# Substitutions in an antibody Fv directed at the putative monooxygenase YcnE

The target is the putative monooxygenase YcnE, with the sequence: MIKIVAKNTVKEGKKEELLLLIKELVDKSRAEEGNISYDLCEDINDSNVLTFIEEWKDQDAIDKHNATEHFTRLVPKIGALTIAEGSEIRLYTKVL

The starting Fv, with heavy and light chains each numbered sequentially, is: VH: EVQLVESGGGLVKPGGSLKLSCTASGFPFDLFRMSWVRQTPEKRLEWVAFIRSSGSETYYPDTVKGRFTISRDNAENTLYLQMSSLKSEDTAIYYCARGFLSALEYWGLGTTLTVSS VL: DIQMTQSPSSLSASLGGRVTITCKASQDVLLFVAWYQHKPGKGPRLLIHYIRYRAPGIPSRFSGSGSGRDYSFSISNLEPEDVATYYCLQGRGGMSFGAGTKLELK

In silico complex, binder last:
């Protein structure tokens, strides 16, 4: 199991538009065979900081996810509504 | 402390064969796809092979297809590159690298292959 | 095969300055662009992946941008340790690297 934590900050005035795109991405990603979980979380202290918390079977599942129609269509559009400052992606494996 | 340690490089005559190894530690090797990338004497970086985490699929550019075979032993945390029909243009530093979101995050220090008469 | 055309092949710039390196892909590579720093005697170091996301531990003076076929990488506030060769990578179809940009300080 690989966990992905992808922190993003939405551009001012773009949150409603961003959440519509993300809802479709979440729904379709959860339907992928190798997906264990796929959530968008909001920072408790900053409602403009939106973080994907994902769990995948392995790297191969992530590679398949990156090649999907929903990923290749939606993720560039989502990226255009976020700012580069503070953006971060980290991968984790379970130890406990 | 992710570590990737390549070995098995050396001097080989044209037409010869050599097997490279890469020992991995500090991460669950069987979760990650792995790659071999080489740096030519001209300082170009060239992808050579990659293998999915399970070992189920392998991929090669045309320049080495049919001559090189990537494999892995997930029980021993080891990646291999079997090279045959070696040519002088295969002379390079060969790096083992771990996949990361369609990129290569961790690279070893490399092992040198020289193909020369 | 997707080709990455990287320019310039070499750069010379002053400490504290800013440089920009570009890569043009032969096809749309979507998000699958990364940038590497390579110094002699070491393995390449991932600086940026997915166009603009810095790898862990990479300072904010490194940045990336682009879309479609046109991608840029910049270093601001140049420091002596930035002397290296830089490569772009596309990861959409196979993997292919730009030819590299050698950065030197004046």
């Amino acid at each position: 199991m690989i966990k992905i934590v992808a922190k993003n900050t939405v551009k001012e005035g773009k949150k409603e538009e961003l959440l519509l795109l993300i809802k479709e991405l979440v729904d379709k990603s959860r339907a992928e065979e190798g997906n264990i979980s796929y959530d968008l979380c909001e920072d408790i202290n900053d409602s403009n900081v939106l973080t994907f918390i994902e769990e995948w079977k392995d790297q191969d599942a992530i590679d398949k996810h990156n090649a999907t129609e929903h990923f290749t269509r939606l993720v560039p559009k989502i990226g255009a509504l976020t700012i580069a400052e503070g953006s971060e992606i980290r991968l984790y494996t379970k130890v406990l | 402390e992710v570590q990737l340690v390549e070995s098995g490089g050396g001097l080989v005559k044209p037409g010869g064969s050599l097997k490279l190894s890469c020992t991995a530690s500090g991460f669950p090797f069987d979760l990650f796809r792995m790659s071999w990338v080489r740096q030519t004497p001209e300082k170009r970086l060239e992808w050579v092979a990659f293998i999915r985490s399970s070992g189920s699929e392998t991929y090669y550019p045309d320049t080495v297809k049919g001559r090189f075979t990537i494999s892995r032993d997930n029980a021993e945390n080891t990646l291999y590159l079997q090279m045959s029909s070696l040519k002088s243009e295969d002379t390079a530093i060969y790096y083992c690298a771990r996949g990361f979101l369609s990129a290569l995050e961790y690279w070893g220090l490399g092992t040198t292959l020289t193909v020369s008469s | 095969d997707i080709q990455m055309t990287q320019s310039p092949s070499s750069l010379s710039a002053s400490l504290g300055g800013r440089v920009t390196i570009t890569c043009k892909a032969s096809q749309d590579v979507l998000l699958f662009v990364a940038w590497y720093q390579h110094k002699p005697g070491k393995g390449p170091r991932l600086l940026i992946h997915y166009i603009r996301y810095r790898a862990p531990g990479i300072p904010s003076r490194f940045s990336g941008s682009g879309s479609g076929r046109d991608y840029s990488f910049s270093i601001s506030n140049l420091e002596p340790e930035d002397v290296a060769t830089y490569y772009c990578l596309q990861g959409r179809g196979g993997m292919s690297f730009g030819a590299g940009t050698k950065l030197e300080l004046k």

All structures and effects on binding described here are computed estimates, presumably reasonable but not measured.

## Heavy L101M and light L31Y

The first design combines heavy L101M in CDR-H3 with light L31Y in CDR-L1, and its predicted affinity is lower than that of the starting Fv. Heavy L101 rests against target strand residues I89 and L91, whereas methionine meets target I62 instead. Light L31 covers target F71, V75 and P76, of which tyrosine retains only V75. Light R52 also loses its hydrogen bond to the target T82 backbone. Either substitution could be responsible, since both surrender nonpolar contact. The starting Fv remains the current lead.

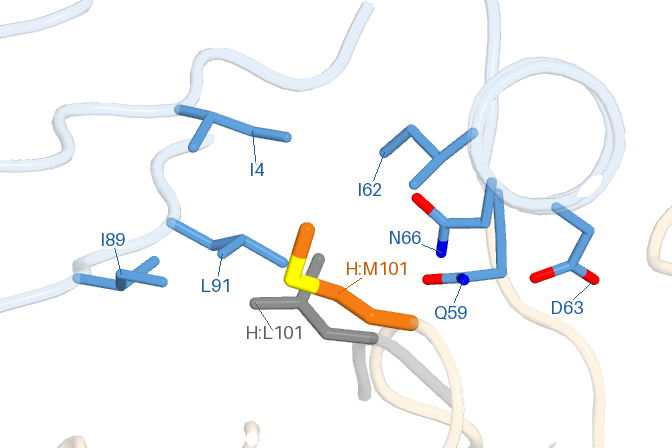
Heavy L101M near target I62, I89 and L91, with the old side chain in gray, the new one in orange and target residues in blue. Here and below, any dashes link polar atoms that lie close in one sampled model; the discussion ignores those that don't recur across predictions.

## Light Y50R

With light Y50R in CDR-L2, predicted affinity falls sharply. The original tyrosine hydrogen-bonds to target N66 and lies against target I89, a dual role suited to an aromatic ring with a polar tip. A flexible, charged arginine plausibly cannot fill it, although the variant's placement is too uncertain for its contacts to be read. Tyrosine is retained.

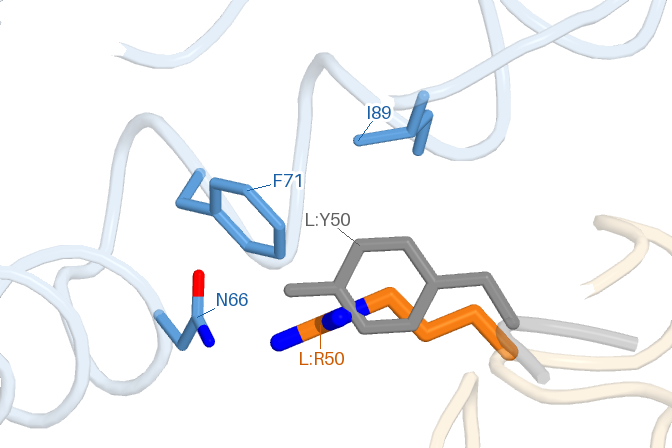
Light Y50R, laid onto the earlier design's pose, beside target N66, F71 and I89.

## Heavy S102H and light Y53L

Pairing heavy S102H in CDR-H3 with light Y53L in CDR-L2 leaves predicted affinity about the same. Heavy S102 has no consistent partner, while histidine touches and hydrogen-bonds to target N66. At light 53, leucine preserves the tyrosine's contact with target S87 and I89 but gives up target E88 and the hydrogen bond to target N8. Light L31 also loses target F71. Gains and losses may cancel, and neither substitution is kept.

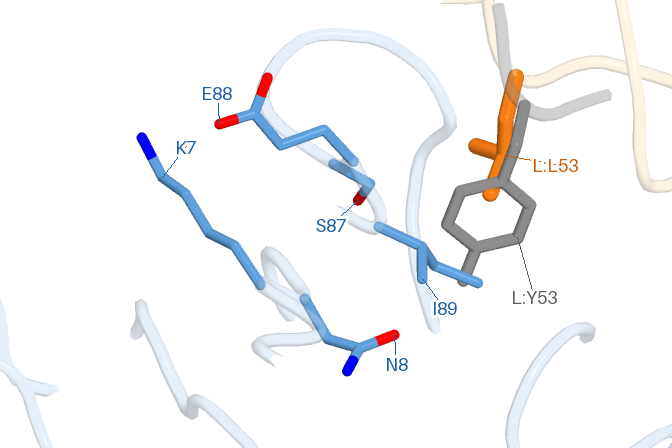
Light Y53L beside target N8, S87, E88 and I89.

## Heavy G99E and light F32W

Heavy G99E in CDR-H3 together with light F32W in CDR-L1 is predicted to be severely damaging. Heavy G99 only grazes target Q59. Glutamate gains a backbone hydrogen bond to that residue but brings its negative charge close to target D63. Light W32 meets target N66 and F71 just as phenylalanine does, while nearby nonpolar contacts are rearranged, including the loss of heavy L101 against target L91. Charge repulsion is a likely cause, though the larger ring may contribute. The current lead is unchanged.

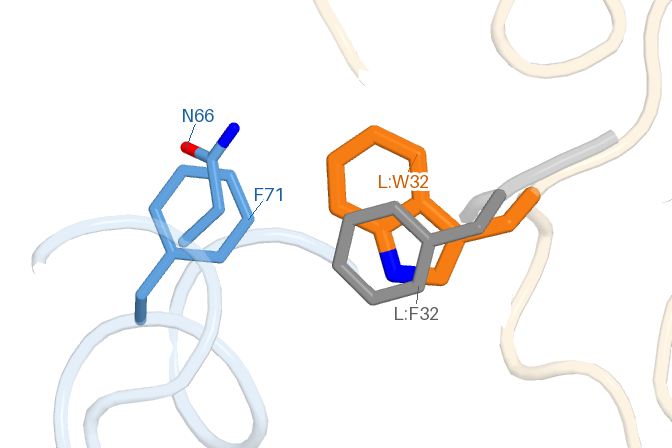
Light F32W beside target N66 and F71.

## Heavy F100Y

Predicted affinity rises with heavy F100Y in CDR-H3. Both rings lie against target L91, the added hydroxyl finds no evident partner on the target, and light R52 loses its hydrogen bond to the target T82 backbone. The contacts therefore do not explain the gain. This design becomes the current lead.

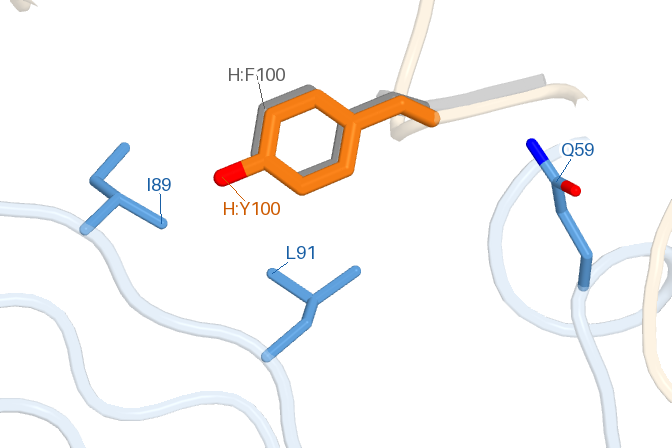
Heavy F100Y with target Q59, I89 and L91.

## Heavy S54E, light H49Y and light R52N

This design joins heavy S54E in CDR-H2, light H49Y in the framework and light R52N in CDR-L2, and predicted affinity is much lower. Heavy S54 sits at the fringe of target D60, and glutamate places a like charge near both target D58 and D60. Light R52 hydrogen-bonds to target T82 and rests on target A84, whereas the shorter asparagine only brushes A84. Light Y49 keeps the histidine's contact with target I89 and adds a hydrogen bond to its backbone, while heavy R33 loses a backbone hydrogen bond to target Q59. Repulsion and the shortened reach at light 52 probably outweigh any benefit, and all three substitutions are dropped.

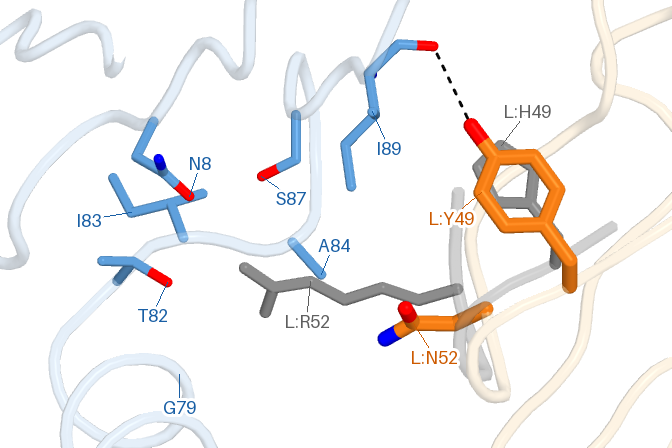
Light R52N and light H49Y with target T82, A84 and I89.

## Light Y53A

Light Y53A in CDR-L2 is predicted to be damaging. Alanine still touches target I89 but loses target S87, E88 and the hydrogen bond to N8. Despite some new contacts elsewhere, hydrogen bonds also disappear between light Y50 and target N66, and between the backbones of heavy R33 and L101 and target Q59. Since leucine is tolerated here alongside heavy S102H, bulk against the strand may matter more than the hydroxyl. The current lead keeps its tyrosine.

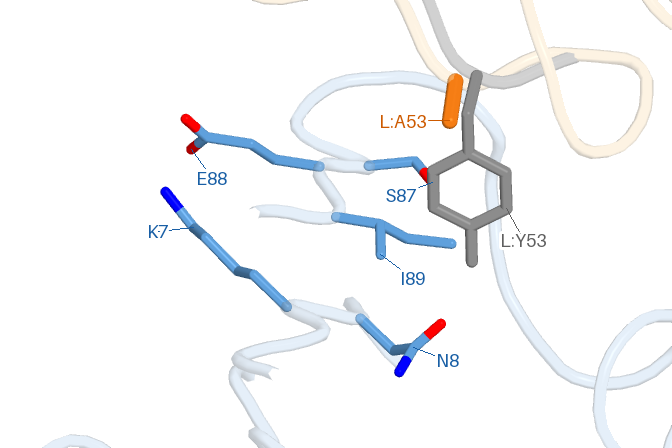
Light Y53A beside target N8, S87, E88 and I89.

## Heavy S53W, heavy L101D and light L31V

Predicted affinity falls steeply when heavy S53W in CDR-H2, heavy L101D in CDR-H3 and light L31V in CDR-L1 are combined. In the current lead, heavy S53 hydrogen-bonds to target D60, heavy L101 contacts target L91 and Q59, and light L31 meets target F71 and V75. The variant has no reliable binding orientation. Aspartate is a poor chemical match for a leucine neighbor, and tryptophan cannot mimic the serine hydroxyl, but no single substitution can be blamed. None is carried forward.

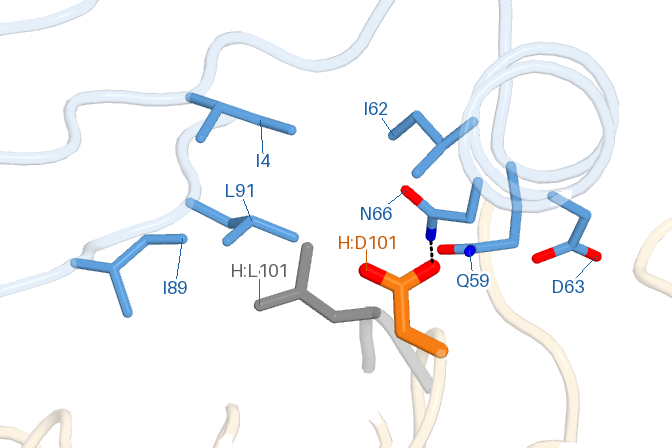
Heavy L101D with target Q59, D63, I89 and L91.

## Heavy S53D

On its own, heavy S53D in CDR-H2 is predicted to be highly damaging. Serine hydrogen-bonds to target D60 through both backbone and side chain. The aspartate variant cannot be placed with confidence, but it would presumably replace a hydrogen-bond donor with a negative charge beside target D58 and D60. Serine stays.

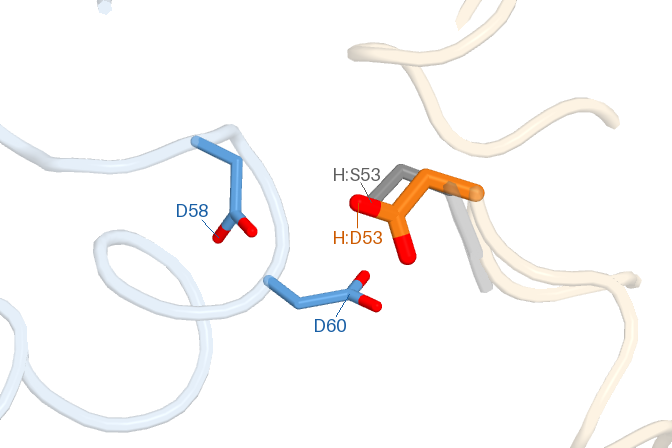
Heavy S53D beside target D58 and D60.

## Light F32E

For light F32E in CDR-L1, predicted affinity is far lower. Phenylalanine lies against target N66 and F71, whereas glutamate makes only glancing contact with N66. Light L31 also loses target F71, and light Y50 loses target I89. New contacts, from heavy R33 to target D63 and from light R92 to the target N66 backbone, appear not to compensate. The ring probably supports a nonpolar cluster that a carboxylate cannot, and the current lead stands.

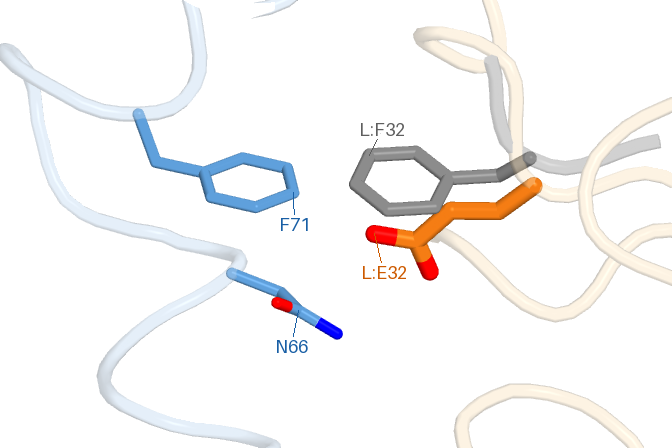
Light F32E beside target N66 and F71.

## Heavy M34I, heavy E105A and light V29I

The combination of heavy M34I in CDR-H1, heavy E105A in CDR-H3 and light V29I in CDR-L1 is predicted to be advantageous. None of these positions contacts the target consistently, before or after. Light R52, however, gains hydrogen bonds to target S87 and the backbone of target I83. Altered loop support or the removal of a negative charge could be at work, but the contacts do not identify the cause. All three substitutions enter the current lead.

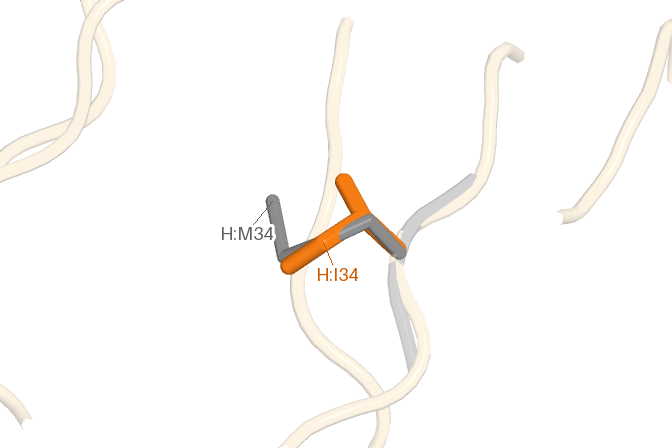
Heavy M34I, with no target residue near enough to be drawn.

## Heavy L31G and light Y50V

Heavy L31G in CDR-H1 and light Y50V in CDR-L2 together lower predicted affinity. Glycine preserves the backbone-to-backbone hydrogen bond with target Q59 but loses the leucine's contact with target I2 and D58. Valine at light 50 retains neither the hydrogen bond to target N66 nor the contact with target I89. Both side chains seem too small to reach their former partners, and neither is adopted.

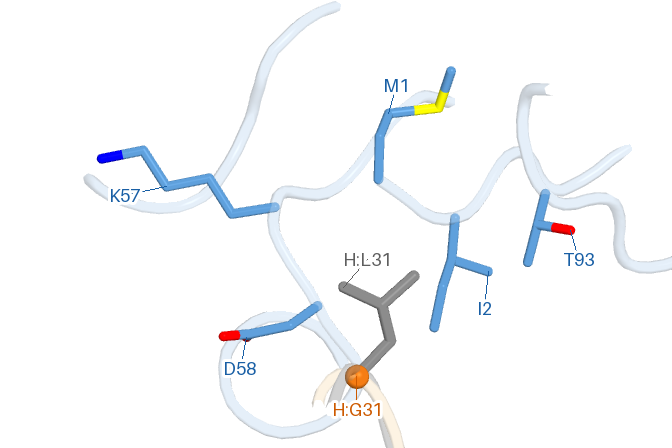
Heavy L31G with target I2, D58 and T93.

## Heavy P28D, S53R and S54Y

Heavy P28D in CDR-H1, with heavy S53R and S54Y in CDR-H2, is predicted to be tolerated, leaving the design level with the current lead. Heavy R53 trades the serine's hydrogen bonds to target D60 for a salt bridge with target D58. Heavy D28 loses the proline's contact with target T93, as does heavy F32, and heavy Y54 lacks even the serine's marginal contact with target D60. Set beside heavy S53D, this suggests that the acidic patch accepts a large side chain of complementary charge. The substitutions are not retained.

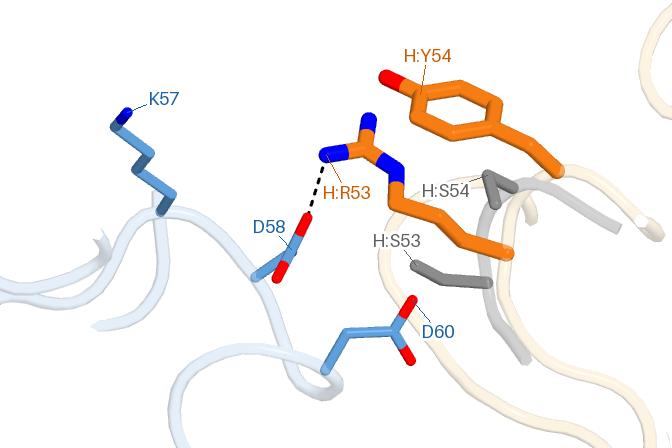
Heavy S53R and S54Y near target K57, D58 and D60.

## Light L30V and L31V

Predicted affinity is higher with light L30V and L31V in CDR-L1. In the current lead, light L30 touches target T72 and light L31 touches target F71. Light V30 adds target P76, light V31 adds target V75 and P76, and light R52 regains its hydrogen bond to the target T82 backbone. The compact, branched side chains may let the loop sit closer to this helix. Light L31V also appears in the earlier design with heavy S53W and L101D, which suggests that those companions account for the loss there. The pair is carried into the current lead.

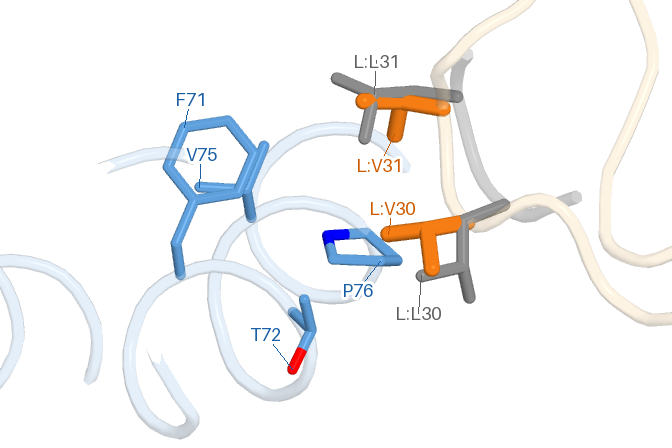
Light L30V and L31V against target F71, T72, V75 and P76.

## Heavy G99M

Heavy G99M in CDR-H3 lowers predicted affinity. Methionine makes fuller contact with target Q59 than glycine does, and light R52 settles against target T82. However, heavy R33 loses both its packing and its backbone hydrogen bond with target Q59, and heavy F32 loses target T93. The added side chain appears to displace a more useful neighbor, so glycine is kept.

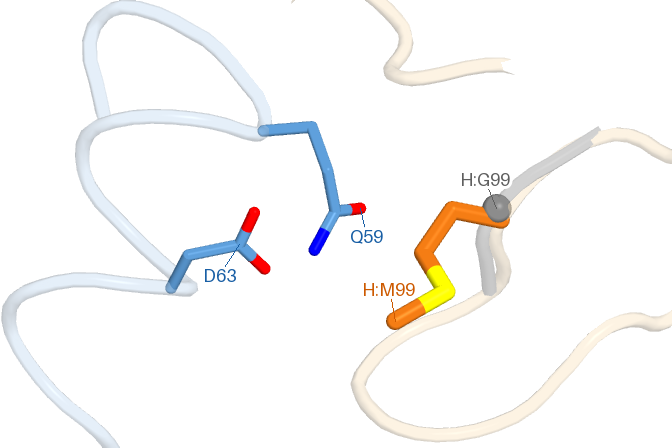
Heavy G99M near target Q59 and D63.

## Heavy S102T

Predicted affinity is essentially unchanged by heavy S102T in CDR-H3. Threonine, with its extra methyl group, turns a marginal contact with target N66 into a firmer one, while light V31 loses target F71. These changes may offset each other, and the current lead retains serine.

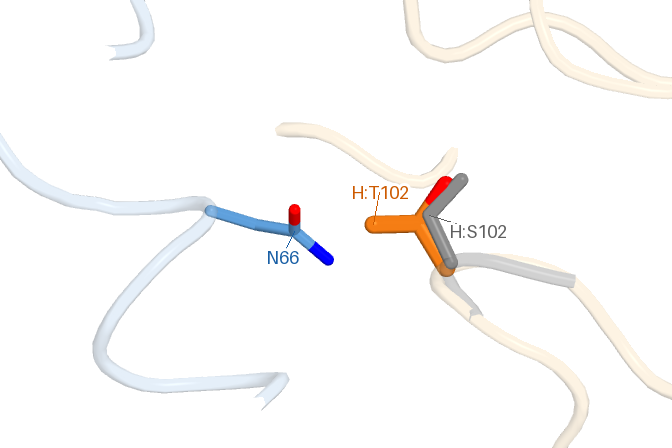
Heavy S102T beside target N66.

## Light V31D

With light V31D in CDR-L1, predicted affinity falls. Valine covers target F71, V75 and P76, whereas aspartate only skims P76. Light Y50 shifts toward target F71 and V75, abandoning target N66 and I89, and light R52 loses its hydrogen bond to the target T82 backbone. A charged group seems ill suited to this nonpolar helical face, and valine stays.

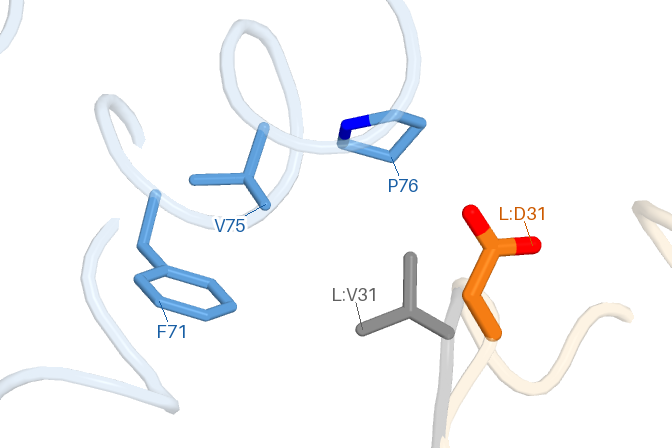
Light V31D beside target F71, V75 and P76.

## The final design

The best design carries heavy M34I, F100Y and E105A with light V29I, L30V and L31V. Its predicted affinity is far higher than that of the starting Fv, and its interface is modelled with confidence.

Its sequence is: VH: EVQLVESGGGLVKPGGSLKLSCTASGFPFDLFRISWVRQTPEKRLEWVAFIRSSGSETYYPDTVKGRFTISRDNAENTLYLQMSSLKSEDTAIYYCARGYLSALAYWGLGTTLTVSS VL: DIQMTQSPSSLSASLGGRVTITCKASQDIVVFVAWYQHKPGKGPRLLIHYIRYRAPGIPSRFSGSGSGRDYSFSISNLEPEDVATYYCLQGRGGMSFGAGTKLELK

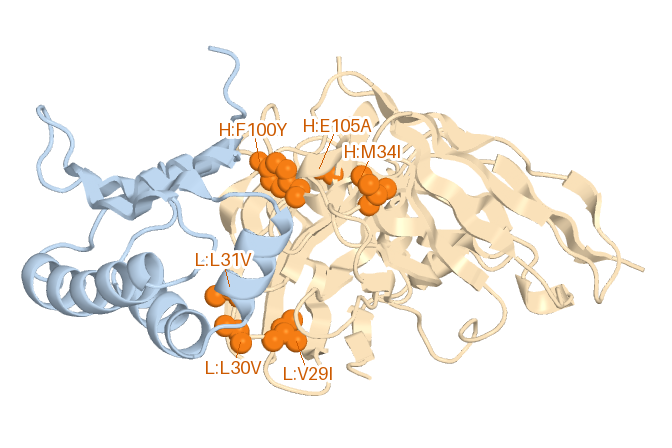
The final complex, with the target in pale blue, the binder in pale orange and side chains that differ from the start as orange spheres.

## What the target wants from a binder

At the acidic patch formed by target D58, D60 and D63, the predictions favor hydrogen-bond donors and positive charge. Heavy R33 and R52 pair with target D63, and heavy S53 bonds to target D60. Acidic side chains are best avoided at heavy 53 and probably at heavy 54 and 99. Glycine at heavy 99 appears to leave room for heavy R33 at target Q59.

The nonpolar surfaces favor hydrophobic side chains of fitting size. Valines at light 30 and 31 and phenylalanine at light 32 cover target F71, T72, V75 and P76, and acidic replacements at light 31 or 32 lower predicted affinity. Heavy Y100 and L101 cover target L91 and I89, while heavy L31 and F32 meet target I2.

In CDR-L2, the predictions favor tyrosine at light 50 to span target N66 and I89, a bulky residue at light 53 along the strand, and probably the long arginine at light 52 for the target loop from T82 to S87. Arginine at light 50 and alanine at light 53 should be avoided. Extra contact from heavy 102 brings no evident benefit, whereas heavy I34, heavy A105 and light I29 are favored as a group without any steady contact of their own.